Reading an antibody interface with the mRNA interferase RelE/StbE

Our starting design is an antibody Fv that sits across a strand and the neighbouring helices of the mRNA interferase RelE/StbE from Actinopolyspora. All the structures and binding effects we discuss are computed, and none has been measured.

The target sequence: MARYFIRWVDVAEDAYYKLPPKQQKAVDKRMDQIAENPRDGSSYDKSTDRWTTTADNGTIMIVFALHNETLRITILRLF

The starting design: VH: QVQLQESGPGLVKPSQTLSLTCTVSAYSITGGGSWNWIRQHPGKGLEWIGYISSSGSTNYNPSLKSRVTISRDTSKNQFSLKLSSVTAADTAVYYCARGFLNGFIDSWGQGTTLTVSS VL: DIQMTQSPSSLSASVGDRVTITCRASQNIYNSVAWYQQKPGKVPKPLIYSSKRLASGVPSRFSGSGSGTDFTLTISSLQPEDVATYFCHQYDTPVSTFGAGTKLELK

Predicted starting complex, target first:
């Protein structure tokens, strides 16, 4: 079982740090989960090759790219 | 606040196996992140040895991987380093450390000195 | 394996000086760089993560910059308590690597 390493693009990281501390913690929890199993609880859009998941009971959307060959997750957007 | 404490023998003879344990408190080792071993040779820099993740996955420094095993005991909230076939070159201060989600090392143990001497 | 070439290996500076320490990565590591401070006889302490973000409790005279392959730690006005060895760290891959360190001393 392989763990993915998370990389943030600047716009997504900036959005994360604008969140209140409680929401940051909820995102941290979800990020740890997708690092271990990125597909579980995530939706795939074939047309963009992008994945979406949620945190904080659905109030936060996380858009990411999944790089299986290099074991990386790139966080593209938070909103 | 997560706390990490190394324990081990202090002195090991050449060709033996080094065995160190890190006891983690105030945070579960299955709760997220990575659990790292890092060493520092006398008067020198830091060398990453490897980690075990919160799910039990391991990764090792390629220069050491043939001699390294990192394992855990989740019931004791501990993780351990075994380094086989030691030589004087393995004399160092050994740290255990917590890596955050992205791999940034956010918490360090106090370090334990290991000397390899005949 | 990603190499981190840290320079200089040592430097001396006076209180109030602006100090700059650099790391160069052997490949693009985006912003996945941290800086640690290790004072004599102490354990390493986080200073900077994600290239530019201050760790908790770190004085604002410390700053980080860079992306891609070239990264810089800056101390805007050196204080006596900043005597330490500084390490950069890449964490863009599961295999972590550290720079060789920069020993900072007072003149």
């Amino acid at each position: 079982m392989a763990r993915y390493f998370i990389r943030w693009v600047d716009v997504a990281e900036d959005a994360y740090y604008k969140l209140p501390p409680k929401q940051q913690k909820a995102v941290d929890k979800r990020m740890d989960q997708i690092a271990e199993n990125p597909r579980d609880g995530s939706s795939y859009d074939k047309s963009t090759d992008r994945w979406t998941t949620t945190a904080d009971n659905g109030t936060i959307m996380i858009v990411f790219a999944l790089h299986n060959e290099t074991l990386r997750i790139t966080i593209l957007r938070l909103f | 606040q997560v706390q990490l404490q190394e324990s081990g023998p202090g002195l090991v003879k050449p060709s033996q196996t080094l065995s160190l344990t890190c006891t983690v408190s105030a945070y579960s080792i299955t709760g997220g992140g990575s659990w790292n071993w890092i060493r520092q040779h006398p008067g020198k820099g830091l060398e990453w040895i490897g980690y075990i993740s919160s799910s039990g996955s391991t990764n090792y420094n390629p220069s050491l991987k043939s001699r390294v095993t990192i394992s855990r005991d989740t019931s004791k909230n501990q993780f351990s380093l075994k380094l086989s076939s030691v030589t004087a070159a393995d004399t160092a201060v050994y740290y255990c450390a917590r890596g955050f989600l992205n791999g940034f090392i956010d918490s360090w143990g106090q370090g334990t000195t290991l000397t390899v001497s005949s | 394996d990603i190499q981190m070439t840290q320079s200089p290996s040592s430097l001396s500076a006076s209180v109030g000086d602006r100090v700059t320490i650099t790391c160069r990565a052997s490949q693009n590591i985006y912003n996945s760089v941290a800086w640690y401070q290790q004072k004599p006889g102490k354990v390493p302490k986080p200073l900077i993560y994600s290239s530019k973000r201050l760790a908790s409790g770190v004085p604002s005279r410390f700053s980080g910059s860079g992306s891609g392959t070239d990264f810089t730690l800056t101390i805007s006005s050196l204080q006596p308590e900043d005597v330490a060895t500084y390490f950069c760290h890449q964490y863009d891959t599961p295999v972590s690597t550290f720079g060789a360190g920069t020993k900072l001393e007072l003149k």

Numbering is sequential along each chain, with binder residues marked VH or VL. Along the target's strand, VH Y51 and VL P94 rest against target F5, and VL Y30 against target R7. VL D92 forms salt bridges with target R7 and R72. On the helices, VL R53 pairs with target E13 and D14, VL Y49 meets target Y17, and VH L101 lies against target D28 and M31. We compare each candidate with the parent sequence, meaning the best design so far.

VL T93, in CDR-L3, only grazes target F5 and R72. What is your call on VL T93S: keep, cut, or indifferent?

Result: Indifferent; predicted binding is flat, and the parent sequence stays. Serine grazes the same residues, so threonine's methyl group seems to add little.

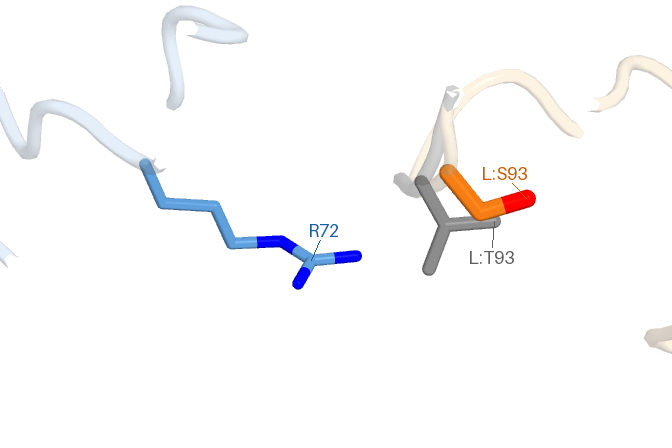
VL T93S near target R72, with the old side chain gray, the new one orange and the target blue. The close-ups each come from a single predicted structure, whose polar contacts are dashed; the text counts only contacts that most of the models share.

VL Y91, in the same loop, makes faint contact with target F5. Would VL Y91D hurt how this binder sticks to the target?

Result: Yes, it is predicted to hurt, so tyrosine stays. The variant has no reliable pose to inspect. The ring may support the loop in a way that a short, charged aspartate cannot.

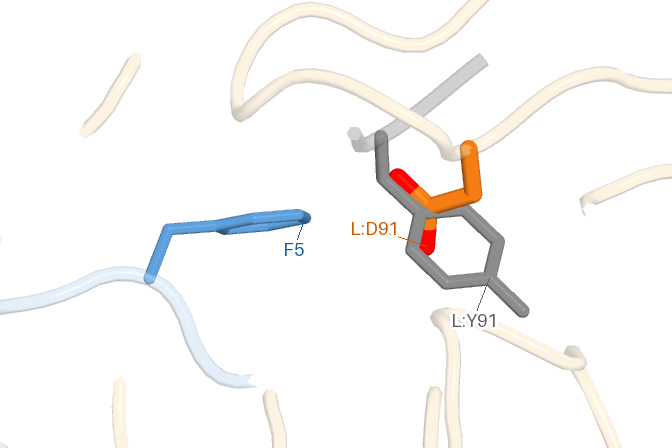
VL Y91D beside target F5.

VH Y51, in CDR-H2, leans on target F5, while VL T93 skims target F5 and R72. With VH Y51F + VL T93V, is binding tightened or loosened?

Result: Seemingly neither, by the prediction, and we adopt neither change. Each removes a hydroxyl. VH F51 has no stable target contact, VL V93 skims the same pair, and VL R53 leaves target Y17. Meanwhile VH S53 and S57 settle against target R3 and VH S55 hydrogen-bonds to it, so gains may offset losses.

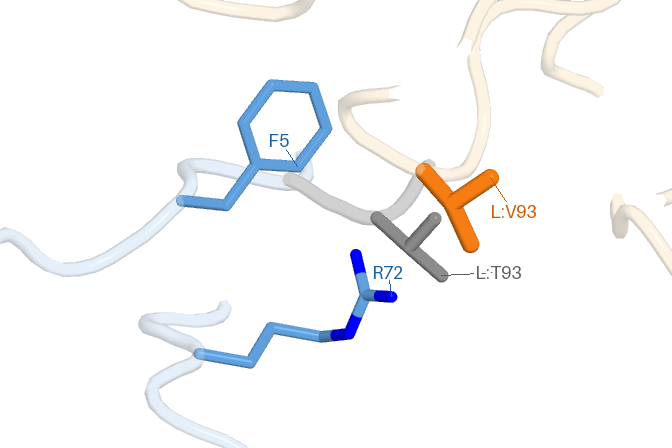
VL T93V with target F5 and R72.

VH N102, in CDR-H3, just reaches target I6. Can you tell me how binding shifts, if at all, with VH N102S?

Result: Computed binding doesn't shift, and asparagine remains. The shorter serine brushes target R3 and F5, apparently trading one marginal contact for another.

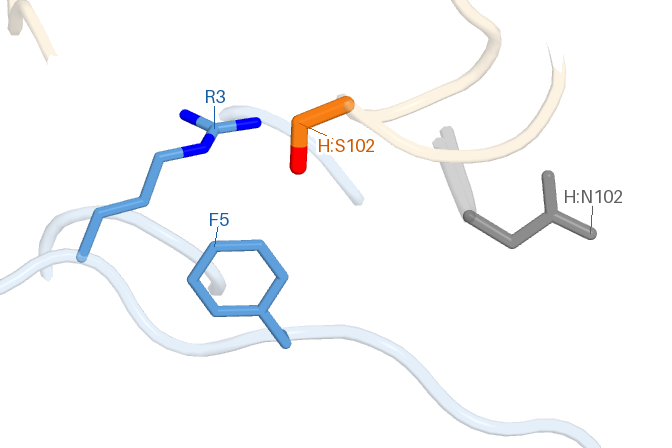
VH N102S near target R3 and F5, with the old binder laid onto the new pose.

VL P94, in CDR-L3, sits against the ring of target F5. After VL P94V, how well does this binder bind?

Result: It is expected to bind about as well as before, so we stay with proline. Valine also covers target F5, suggesting that either compact nonpolar side chain serves.

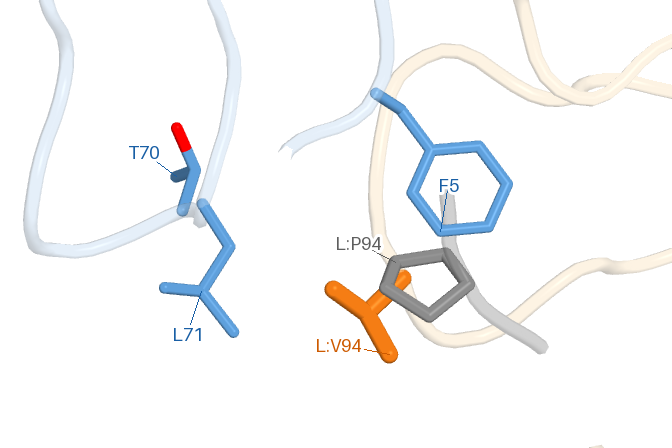
VL P94V among target F5, T70 and L71.

VH S57, in CDR-H2, hydrogen-bonds to the backbone of target M1. Would you classify binding after VH S57A as increased, decreased, or unchanged?

Result: Unchanged in the prediction, and the parent sequence stands. Alanine cannot make that bond and only brushes target R3 and E36, while VH S53 gains contact with target R3. A bond to the potentially mobile end of a chain may be worth little.

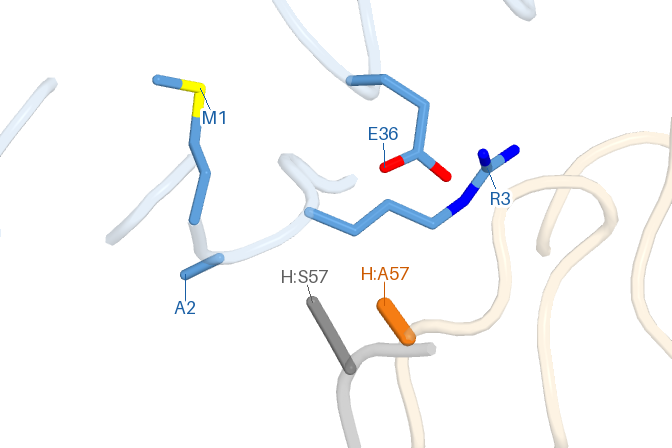
VH S57A with target M1, A2, R3 and E36.

VH F100, in CDR-H3, presses against target D28 on a helix. Give me a call on VH F100L: keep, cut, or indifferent?

Result: Keep; predicted binding improves, and VH F100L enters the parent sequence. Leucine has no consistent target contact here, so contacts do not explain the gain. Perhaps a large, nonpolar ring fits awkwardly beside the charged aspartate.

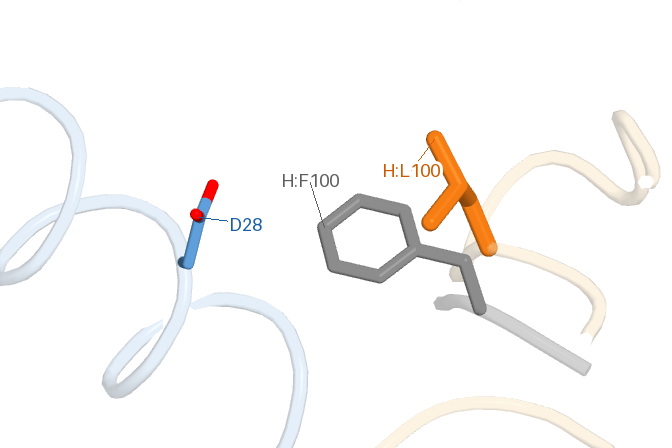
VH F100L beside target D28.

VH G33, in CDR-H1, now makes only slight contact with target D32. Would VH G33N hurt how the binder sticks?

Result: No, no real effect is predicted, and glycine stays. Asparagine hydrogen-bonds to target D28, as does VH Y27, which also comes to lie against target K25. Such bonds may only repay the cost of taking polar groups out of water.

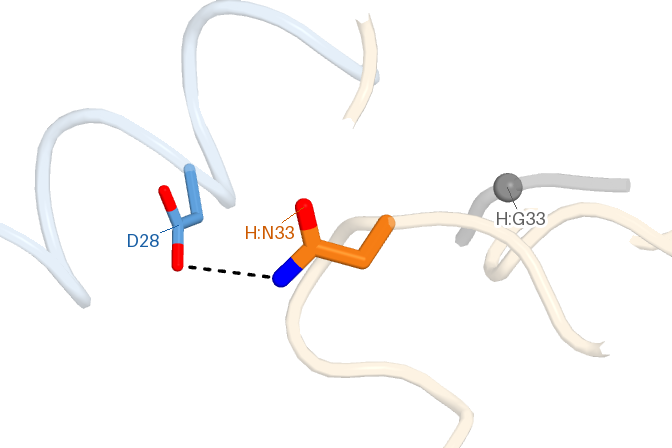
VH G33N beside target D28.

VH S53, in CDR-H2, rests on target R3. VL D92, in CDR-L3, has a salt bridge to target R7 and a backbone hydrogen bond to target R72. With VH S53G + VL D92L, is binding tightened or loosened?

Result: Loosened, by the look of the prediction, so both are dropped. VH G53 hardly reaches target R3 and E36, and VL L92 simply lies against target R72. A new backbone hydrogen bond from VH G33 to target D32 and renewed contact between VH Y51 and target F5 do not compensate. The lost charge pair is a plausible cause, but we cannot separate the two changes.

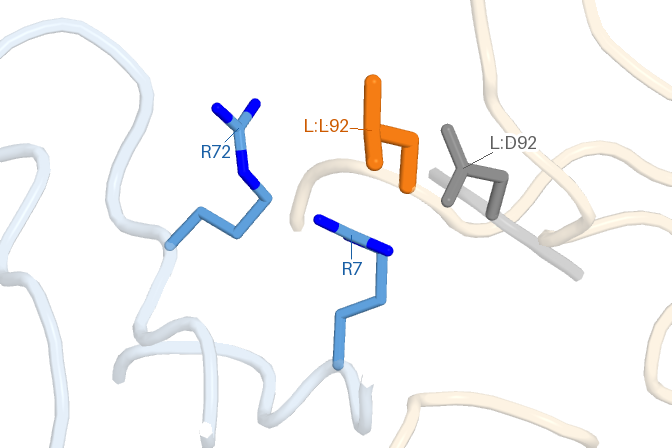
VL D92L with target R7 and R72.

VL Y49, a framework residue, lies against target Y17, and VL P94 against target F5. How does binding shift, if at all, with VL Y49K + VL P94L?

Result: Predicted binding shifts downward, and we keep neither. Both new side chains meet the same partners as before, so the contacts offer no explanation. Lysine adds a charge and leucine adds bulk, and either or both could be responsible.

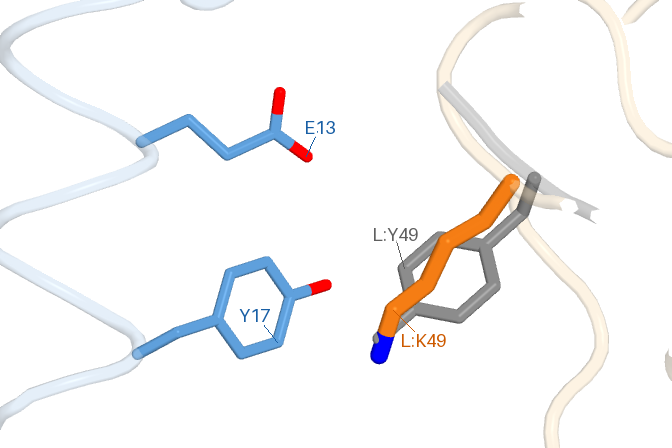
VL Y49K with target E13 and Y17.

VH S34, in CDR-H1, has no lasting contact with the target, and VL T93 still grazes target F5 and R72. After VH S34Y + VL T93S, how well does this binder bind?

Result: It is predicted to bind far better than before, and both changes join the parent sequence. VH Y34 hydrogen-bonds to target R3 and lies against both R3 and F5. VH Y27 gains contact with target K25, while VL S93 only brushes target F5. Since VL T93S alone was neutral earlier, tyrosine is the likelier source. Its ring and hydroxyl seem to span a gap that serine cannot.

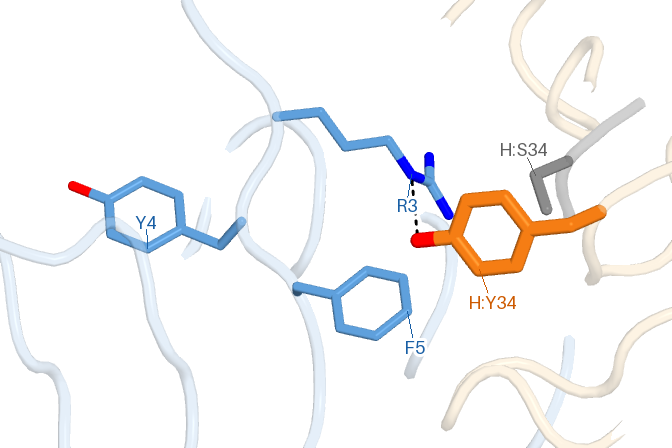
VH S34Y with target R3, Y4 and F5.

In this parent sequence, VH Y51 only skims target F5. How would you classify binding after VH Y51E: increased, decreased, or unchanged?

Result: Greatly decreased in the prediction, so tyrosine stays. No dependable pose emerges. Phenylalanine was tolerated here in an earlier pair, which suggests that a ring helps shape the binding surface. A negative charge may also sit poorly on a loop facing target D32 and E36.

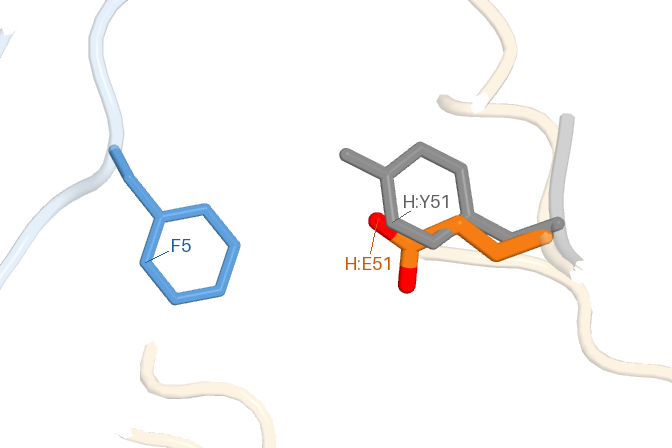
VH Y51E near target F5, with the variant laid onto the earlier design's pose.

VL Y49 still rests on target Y17. Your call on VL Y49T: keep, cut, or indifferent?

Result: Indifferent; modelled binding is flat, and the parent sequence holds. Threonine just reaches target E13. VL K52 and R53 lose their bonds to target D10, but VL R53 moves against target Y17, and VH G31 gains a hydrogen bond to target K29, backbone to backbone. The interface seems to compensate for the missing ring.

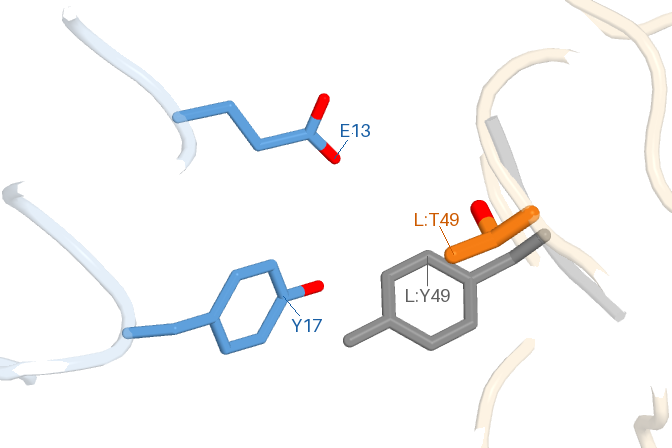
VL Y49T with target E13 and Y17.

VH S54, in CDR-H2, hydrogen-bonds to target D32 on a helix. Would VH S54Y hurt how this binder sticks?

Result: Yes, it is predicted to hurt badly, and we discard it. The pose is too uncertain to give contacts, but there is probably no room for a ring so close to the helix.

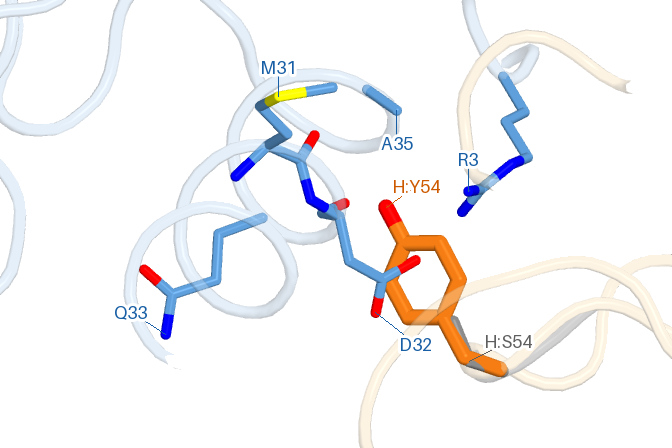
VH S54Y near target R3, M31, D32, Q33 and A35, with the variant laid onto the earlier design's pose.

Stay with VH S54 and its hydrogen bond to target D32. With VH S54G, is binding tightened or loosened?

Result: Tightened, by the look of the prediction, and the change is carried forward. Glycine only grazes target D32, and VH S53 loses its contact with target R3. However, the backbones of VH T30 and G31 now hydrogen-bond to target K29, and that of VH S55 to target D32. A smaller, more flexible residue probably lets the loops settle against the helix, which also fits the result with tyrosine.

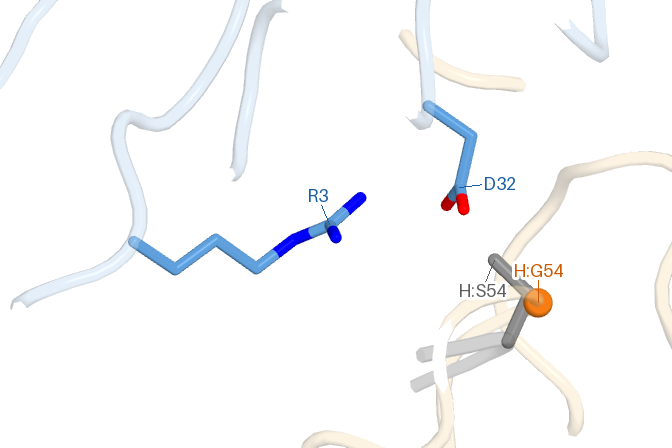
VH S54G with target R3 and D32.

That candidate is the best overall. It carries VH S34Y + VH S54G + VH F100L + VL T93S and is predicted to bind far better than the start, with a confidently modelled interface.

Its sequence: VH: QVQLQESGPGLVKPSQTLSLTCTVSAYSITGGGYWNWIRQHPGKGLEWIGYISGSGSTNYNPSLKSRVTISRDTSKNQFSLKLSSVTAADTAVYYCARGLLNGFIDSWGQGTTLTVSS VL: DIQMTQSPSSLSASVGDRVTITCRASQNIYNSVAWYQQKPGKVPKPLIYSSKRLASGVPSRFSGSGSGTDFTLTISSLQPEDVATYFCHQYDSPVSTFGAGTKLELK

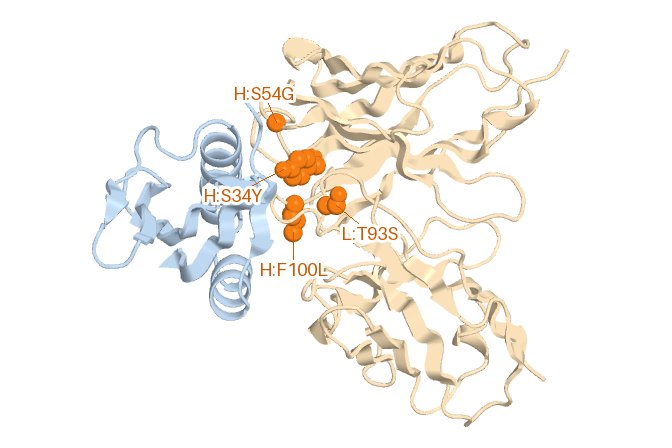
The whole final complex, with the target pale blue, the binder pale orange and the side chains that differ from the start as orange spheres.

So what does this target want from a binder? The predictions favor tyrosine at VH 34, reaching target R3 and F5, and glycine at VH 54, where the neighbouring VH S55 bonds to target R3, D32 and E36. They favor aliphatic side chains in CDR-H3: in the final model, VH L100 meets target W8 and Y17, and VH L101 covers target I6, D28, M31 and D32. Complementary charges complete the modelled interface, with VL D92 facing target R7 and R72, and VL R53 facing target D10, E13 and D14.

The predictions tolerate modest substitutions at VH 57, VH 102, VL 93 and VL 94, and extra hydrogen bonds alone promise no gain. They argue against acids in place of the rings at VH 51 and VL 91, and against bulk at VH 54. Less certainly, because the changes came in pairs, they favor keeping VH S53 and VL D92, and avoiding lysine at VL 49 together with leucine at VL 94.